Designing a minibinder against twitching motility protein PilT

Target sequence: MYLVDASILIDAKNRYYAFDIAPGFWTWLEQGHQAGELISIDAVREELLSGDDELADWARDHPGFFLPVDQRTAQNFAPLSMWAARQDYRQDALNVFSSDQADFLLIAHAAGHGDTVVTNELPSPNARKRVKIPDACAAMGVEYVDIFTVLRTTGAKLHLHGADGSTPAPAPLAPTIPGLD

Starting binder sequence: DDDDDDFDISARVLRPLPGGLYEVEWNFNGSSVYVEMSEAALLAVFSDADFFDDRDGEFVFRFRRRRRRR

Every structure and binding effect described here is predicted by computation, not measured.

1. Q: The first candidate carries D8E/S38D. Binder strand residue D8 has no steady target contact, while loop residue S38 hydrogen-bonds to target Q71 through backbone and side chain. Is this candidate expected to bind less well than the starting design? A: No, it is predicted to bind better. D38 keeps both bonds, E8 stays off the target, and binder F7 gains contact with target L94. Aspartate may accept a hydrogen bond from glutamine better than serine does, though neither replacement is tested alone. This becomes the working design.

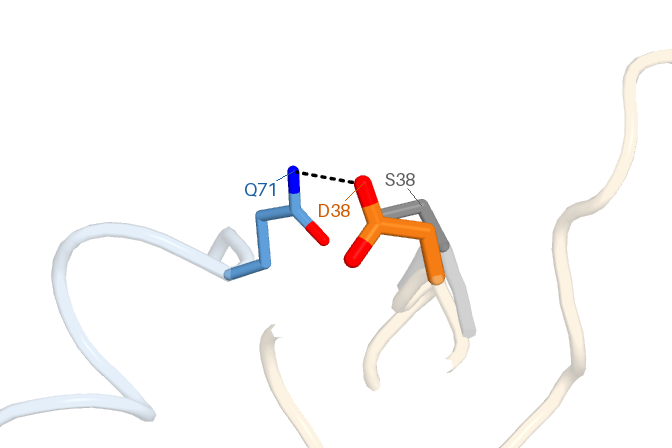
S38D beside target Q71, with the old side chain gray, the new one orange and target residues blue. Dashes in these pictures mark polar contacts in a single prediction; the text counts only contacts that most of the models share.

2. Q: On the binder's strands, F7 rests against target S81, L94 and S98, and F63 against target A78, S81 and M82. In which direction should F7Y/F63Y shift affinity? A: Neither; predicted affinity is about unchanged. Y7 hydrogen-bonds to target S98, while Y63 moves to target A85 and R86. The hydroxyls seem to be accommodated without net benefit, and the working design stands.

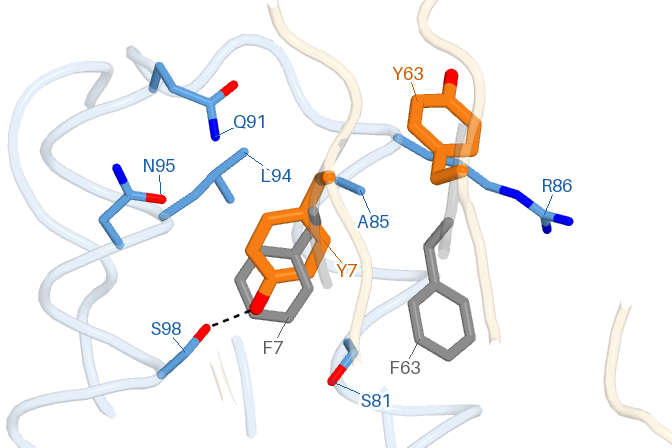
F7Y/F63Y with target S81, A85, R86, L94 and S98.

3. Q: Binder strand residue V35 touches target V69 and D70, and binder D38 bonds to target Q71. Which way does modelled binding move with V35L/D38S? A: Sharply downward in the prediction. L35 keeps valine's partners, but S38 holds only the backbone bond, and binder M37 loses target Q71. A looser hold on that glutamine may be responsible, although leucine's bulk could contribute. The pair is dropped.

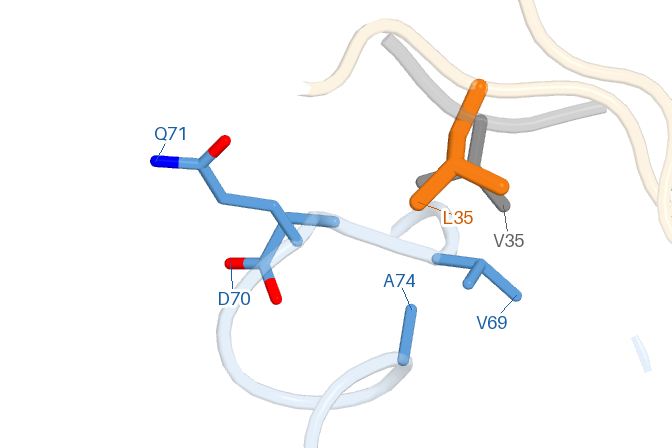
V35L with target V69, D70, Q71 and A74.

4. Q: Binder F7 meets target S81, L94 and S98, while F28, on the next strand, meets target F77, S98 and F104. Is F7S/F28Q predicted to bind less well than the working design? A: Yes, it is expected to bind far less well. No reliable bound arrangement emerges, so new contacts cannot be read. Trading both rings for polar side chains probably removes too much nonpolar packing, and neither replacement is kept.

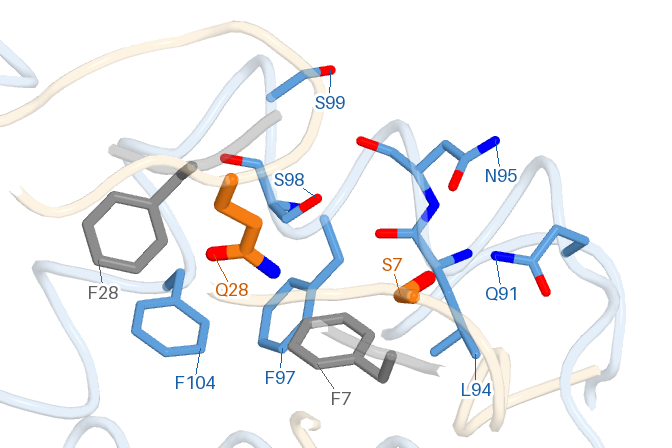
F7S/F28Q overlaid on the working design's pose, near target L94, F97, S98 and F104.

5. Q: Binder F63 lies against target A78, S81 and M82. Binder loop residue R65 touches target L94 and hydrogen-bonds to target Q91 and the Y89 backbone. If the binder carried F63M/R65K, would modelled binding strengthen? A: No, it is predicted to weaken greatly. M63 touches only target M82, and K65 meets target A85 and L94 without arginine's bonds. Losing ring packing and hydrogen bonds together may explain the drop. The candidate is set aside.

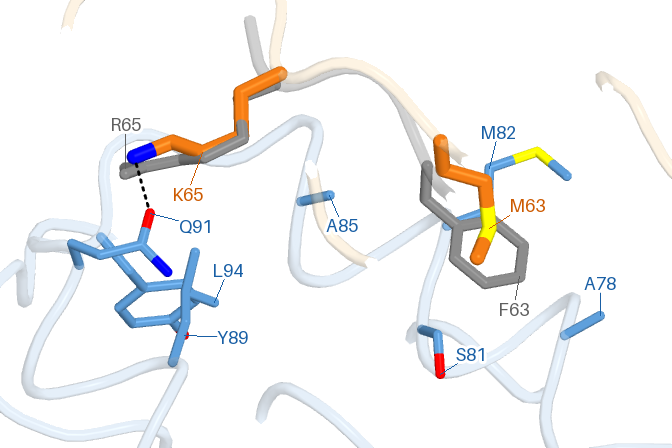
F63M/R65K with target A78, M82, Y89, Q91 and L94.

6. Q: Binder F28 contacts target F77, S98 and F104, and its loop neighbor N29 contacts target S99. Is the computed effect of F28L/N29A on affinity enhancing, neutral or detrimental? A: Enhancing, as computed. L28 retains target F77 and F104, A29 meets target S98, and binder I9 gains target A78 and S81. The smaller side chains may let the sheet settle closer to the target's helix. Both replacements enter the working design.

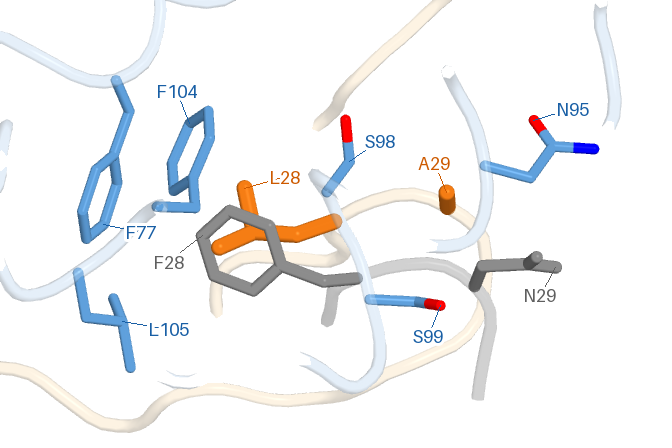
F28L/N29A with target F77, S98, S99 and F104.

7. Q: Binder strand residue I9 now sits against target F77, A78 and S81, while binder loop residue R68 has no lasting contact. Would I9V/R68M be expected to bind less well than the working design? A: Yes, predicted binding is much weaker. V9 only grazes target F77 and S81, and M68 reaches target R86. Valine, one carbon shorter, probably underfills the site, though its effect is not isolated. The working design stays.

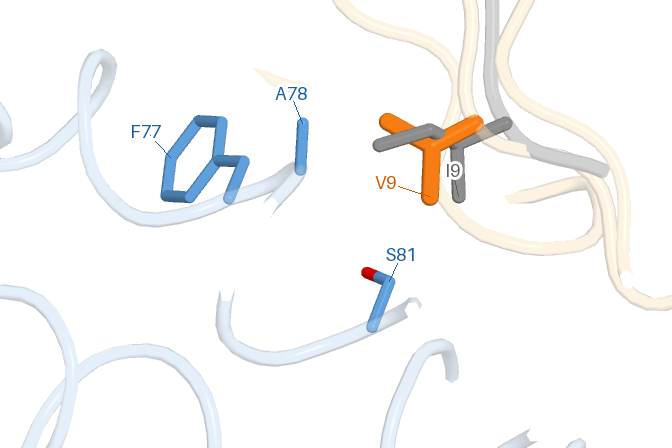
I9V with target F77, A78 and S81.

8. Q: Binder L28 touches target F77 and F104, and binder R65 engages target Y89, Q91 and L94. In which direction should L28M/R65G shift affinity? A: Downward; predicted affinity drops steeply. M28 leaves target F77 for S98 and L105 while keeping F104, and G65 merely brushes target A85. Binder I9 also loses target A78 and S81. Disturbed packing around target F77 and the missing arginine side chain could both matter. Neither replacement is retained.

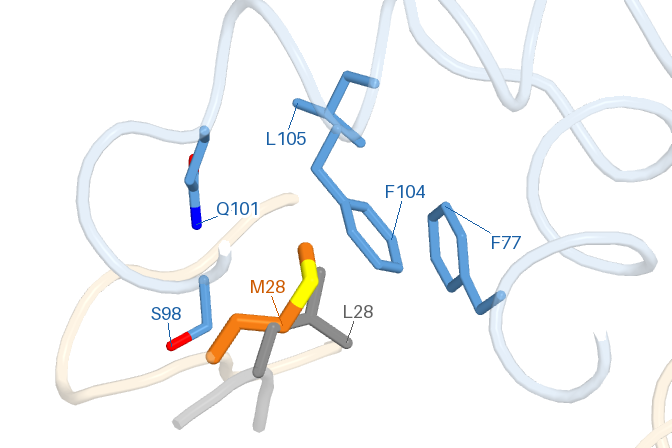
L28M with target F77, S98, F104 and L105.

9. Q: Binder I9 contacts target F77, A78 and S81, and A41, on the binder's helix, contacts target Q71. Which way does computed binding move with I9F/A41I? A: Predicted binding falls a long way. F9 keeps the same partners and I41 adds target Q75, but binder S31 loses its bond to the target S99 backbone. The local contacts do not explain so large a loss; extra bulk may strain the fit. The pair is discarded.

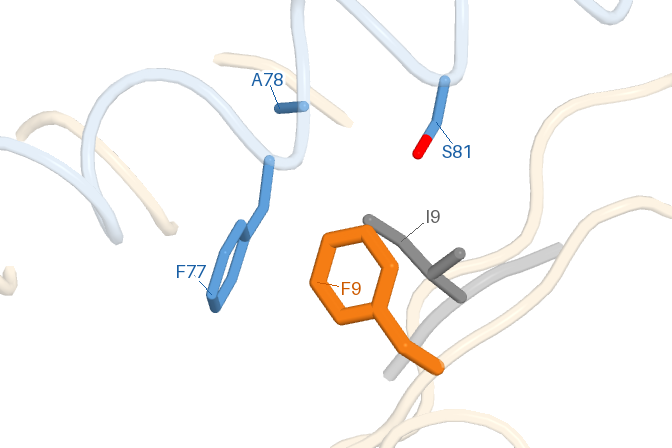
I9F with target F77, A78 and S81.

10. Q: Binder A41 touches target Q71, and binder R68 has no stable partner. Does A41F/R68P bind less well than the working design in the prediction? A: No, it is expected to bind about as well. F41 spreads across target Q71, R72 and Q75, while P68 stays clear. Position 41 apparently has room for a ring, which points suspicion toward I9F in the previous candidate. The working design is unchanged.

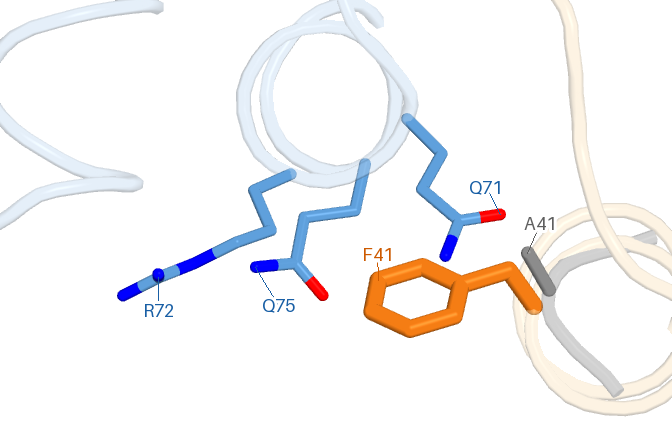
A41F with target Q71, R72 and Q75.

11. Q: Binder R65 bonds to target Y89 and Q91 and leans on L94, while binder R68 holds no steady contact. If the binder carried R65E/R68L, would predicted binding strengthen? A: No, modelled binding stays about the same. E65 turns to target A85 and R86, forming a salt bridge with the latter, and L68 finds no partner. The charge pair may offset the lost hydrogen bonds. The candidate is not adopted.

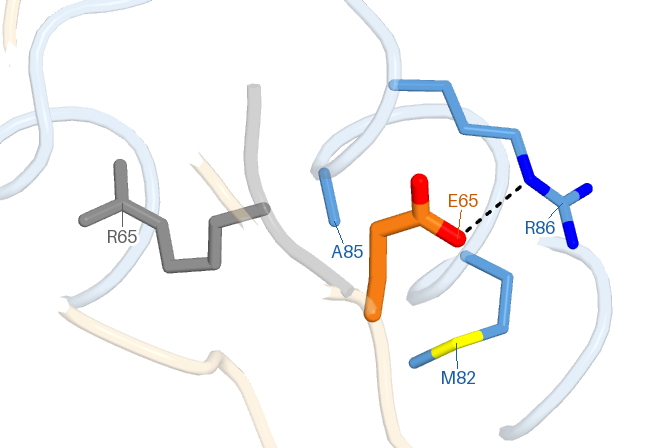
R65E with target M82, A85 and R86, the earlier binder overlaid on the new pose.

12. Q: Along one binder strand, F61 touches target A78, and F63 touches target A78, S81 and M82. Is F61W/F63V enhancing, neutral or detrimental for computed affinity? A: It is predicted to be enhancing. W61 covers target A78 and M82, and V63 meets target M82, A85 and R86. A larger ring beside a smaller neighbor may follow this helix face better, although the credit cannot be divided. Both join the working design.

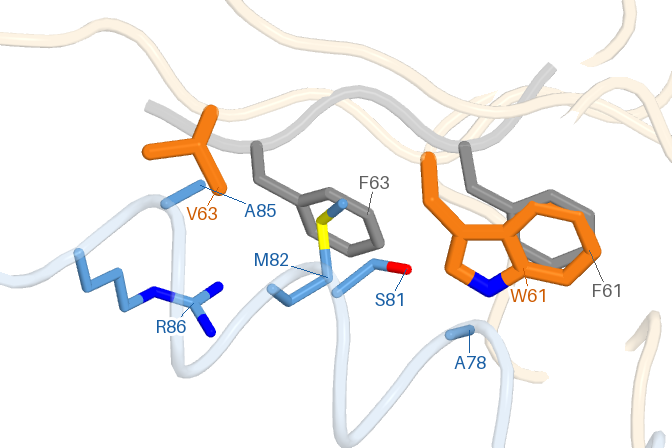
F61W/F63V with target A78, M82, A85 and R86.

13. Q: Binder I9 nestles against target F77, A78 and S81, while binder strand residue S32 just skims target D100. Would I9T/S32P be expected to bind less well than the working design? A: Yes, it is predicted to bind far less well. The binder can no longer be placed with confidence. Threonine brings a hydroxyl to a largely nonpolar patch, and proline removes a backbone hydrogen-bond donor from a strand, so either could be at fault. Both are left out.

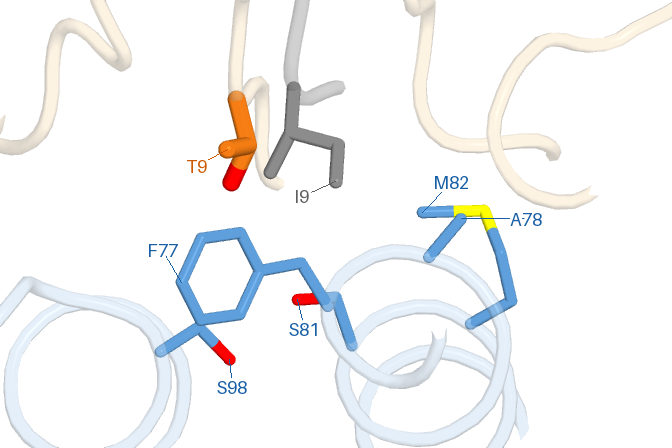
I9T overlaid on the working design's pose, near target F77, A78 and S81.

14. Q: Binder V63 contacts target M82, A85 and R86. Binder R65 now bonds to target Q91 and the A85 and Y89 backbones. In which direction should V63E/R65H shift affinity? A: Neither; computed affinity is roughly level. E63 forms a salt bridge with target R86, while H65 scarcely reaches target Q91. As in candidate 11, an acid beside target R86 may compensate for the binder's missing arginine. The working design stands.

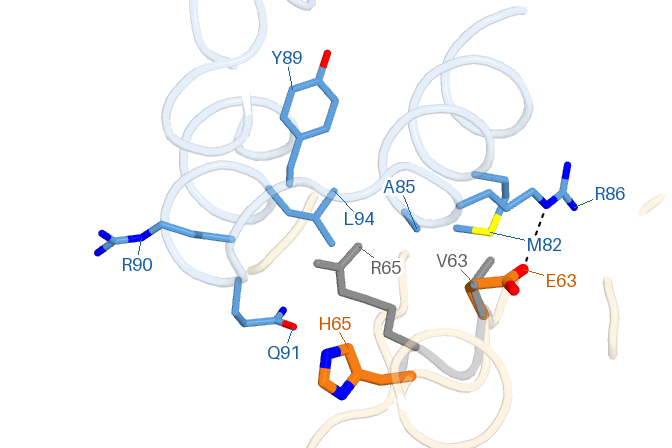
V63E/R65H with target A85, R86, Y89 and Q91.

15. Q: In the binder's loops, D38 hydrogen-bonds to target Q71, and R65 to target A85, Y89 and Q91. Which way does computed binding move with D38V/R65I? A: Modelled binding falls sharply, and no dependable complex is predicted. Neither new side chain can hydrogen-bond, so two polar anchors are probably lost at once. The candidate is dropped.

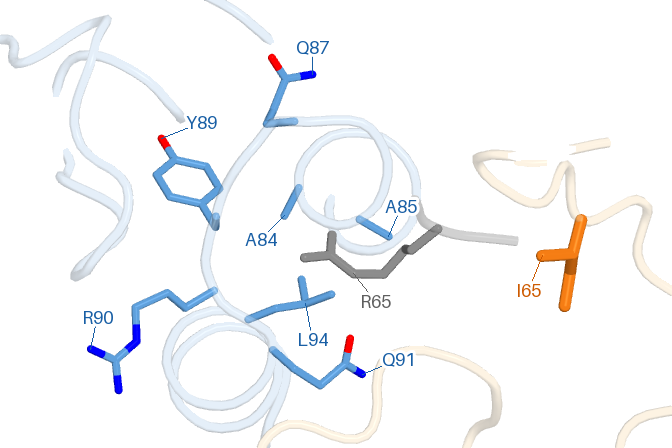
R65I overlaid on the working design's pose, near target A85, Y89, Q91 and L94.

16. Q: Binder strand residue S31 now hydrogen-bonds to target D100, and binder A41 touches target Q71. Is S31T/A41R expected to bind less well than the working design? A: Yes, predicted binding is far weaker. The binder's placement is too uncertain for contacts to explain this. Since phenylalanine fits at 41, size alone seems an unlikely cause; arginine's charge near target R72, or threonine's branching, may interfere. Neither is kept.

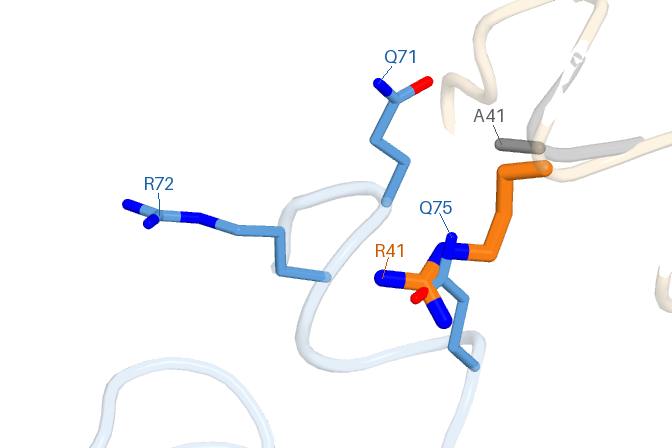
A41R overlaid on the working design's pose, near target Q71, R72 and Q75.

17. Q: Binder L28 sits against target F77, S99 and F104, while binder strand residue E36 lightly brushes target Q71. If the binder carried L28Y/E36Y, would modelled binding strengthen? A: No, it is predicted to weaken greatly. Y28 touches target F77, S98 and F104, Y36 remains marginal, and binder F7 loses target M82. These modest changes explain little, though a bulky ring with a hydroxyl may fit position 28 poorly. The pair is not carried forward.

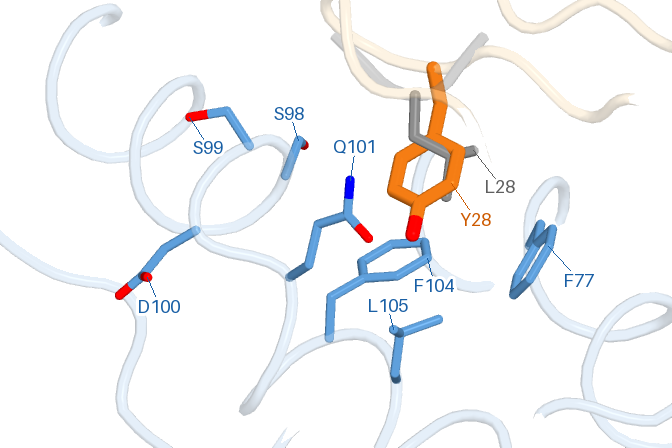
L28Y with target F77, S98, S99 and F104.

The best design overall is candidate 12, which carries D8E/F28L/N29A/S38D/F61W/F63V. It is predicted to bind far better than the starting design, with a confidently modelled interface.

Final binder sequence: DDDDDDFEISARVLRPLPGGLYEVEWNLAGSSVYVEMDEAALLAVFSDADFFDDRDGEFVWRVRRRRRRR

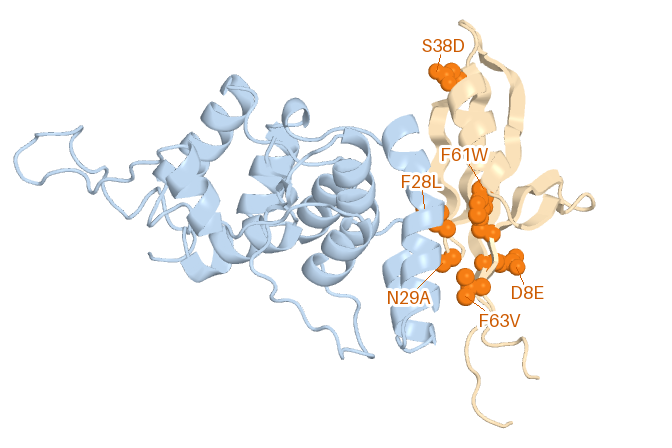
The final complex, with the target pale blue, the binder pale orange and side chains that differ from the start as orange spheres.

The predictions favor a closely fitted nonpolar face against target F77, A78, M82, A85, L94 and F104. On the binder, that means an aromatic ring at 7, isoleucine at 9, tryptophan at 26, leucine at 28 beside alanine at 29, and tryptophan at 61 paired with valine at 63. Around this face they favor polar anchors: binder D38 to target Q71, binder S31 to target D100, and binder R65 to target Q91 and nearby backbone. Designs without R65 hold level only where a glutamate at binder position 63 or 65 pairs with target R86.

Because replacements come in pairs, the warnings are inferences. The predictions disfavor shrinking, enlarging or adding polarity to binder I9, and placing glutamine, methionine or tyrosine at 28. They also caution against proline in the strand at 32, a positive charge at 41, and exchanging the anchors at 38 and 65 for nonpolar side chains.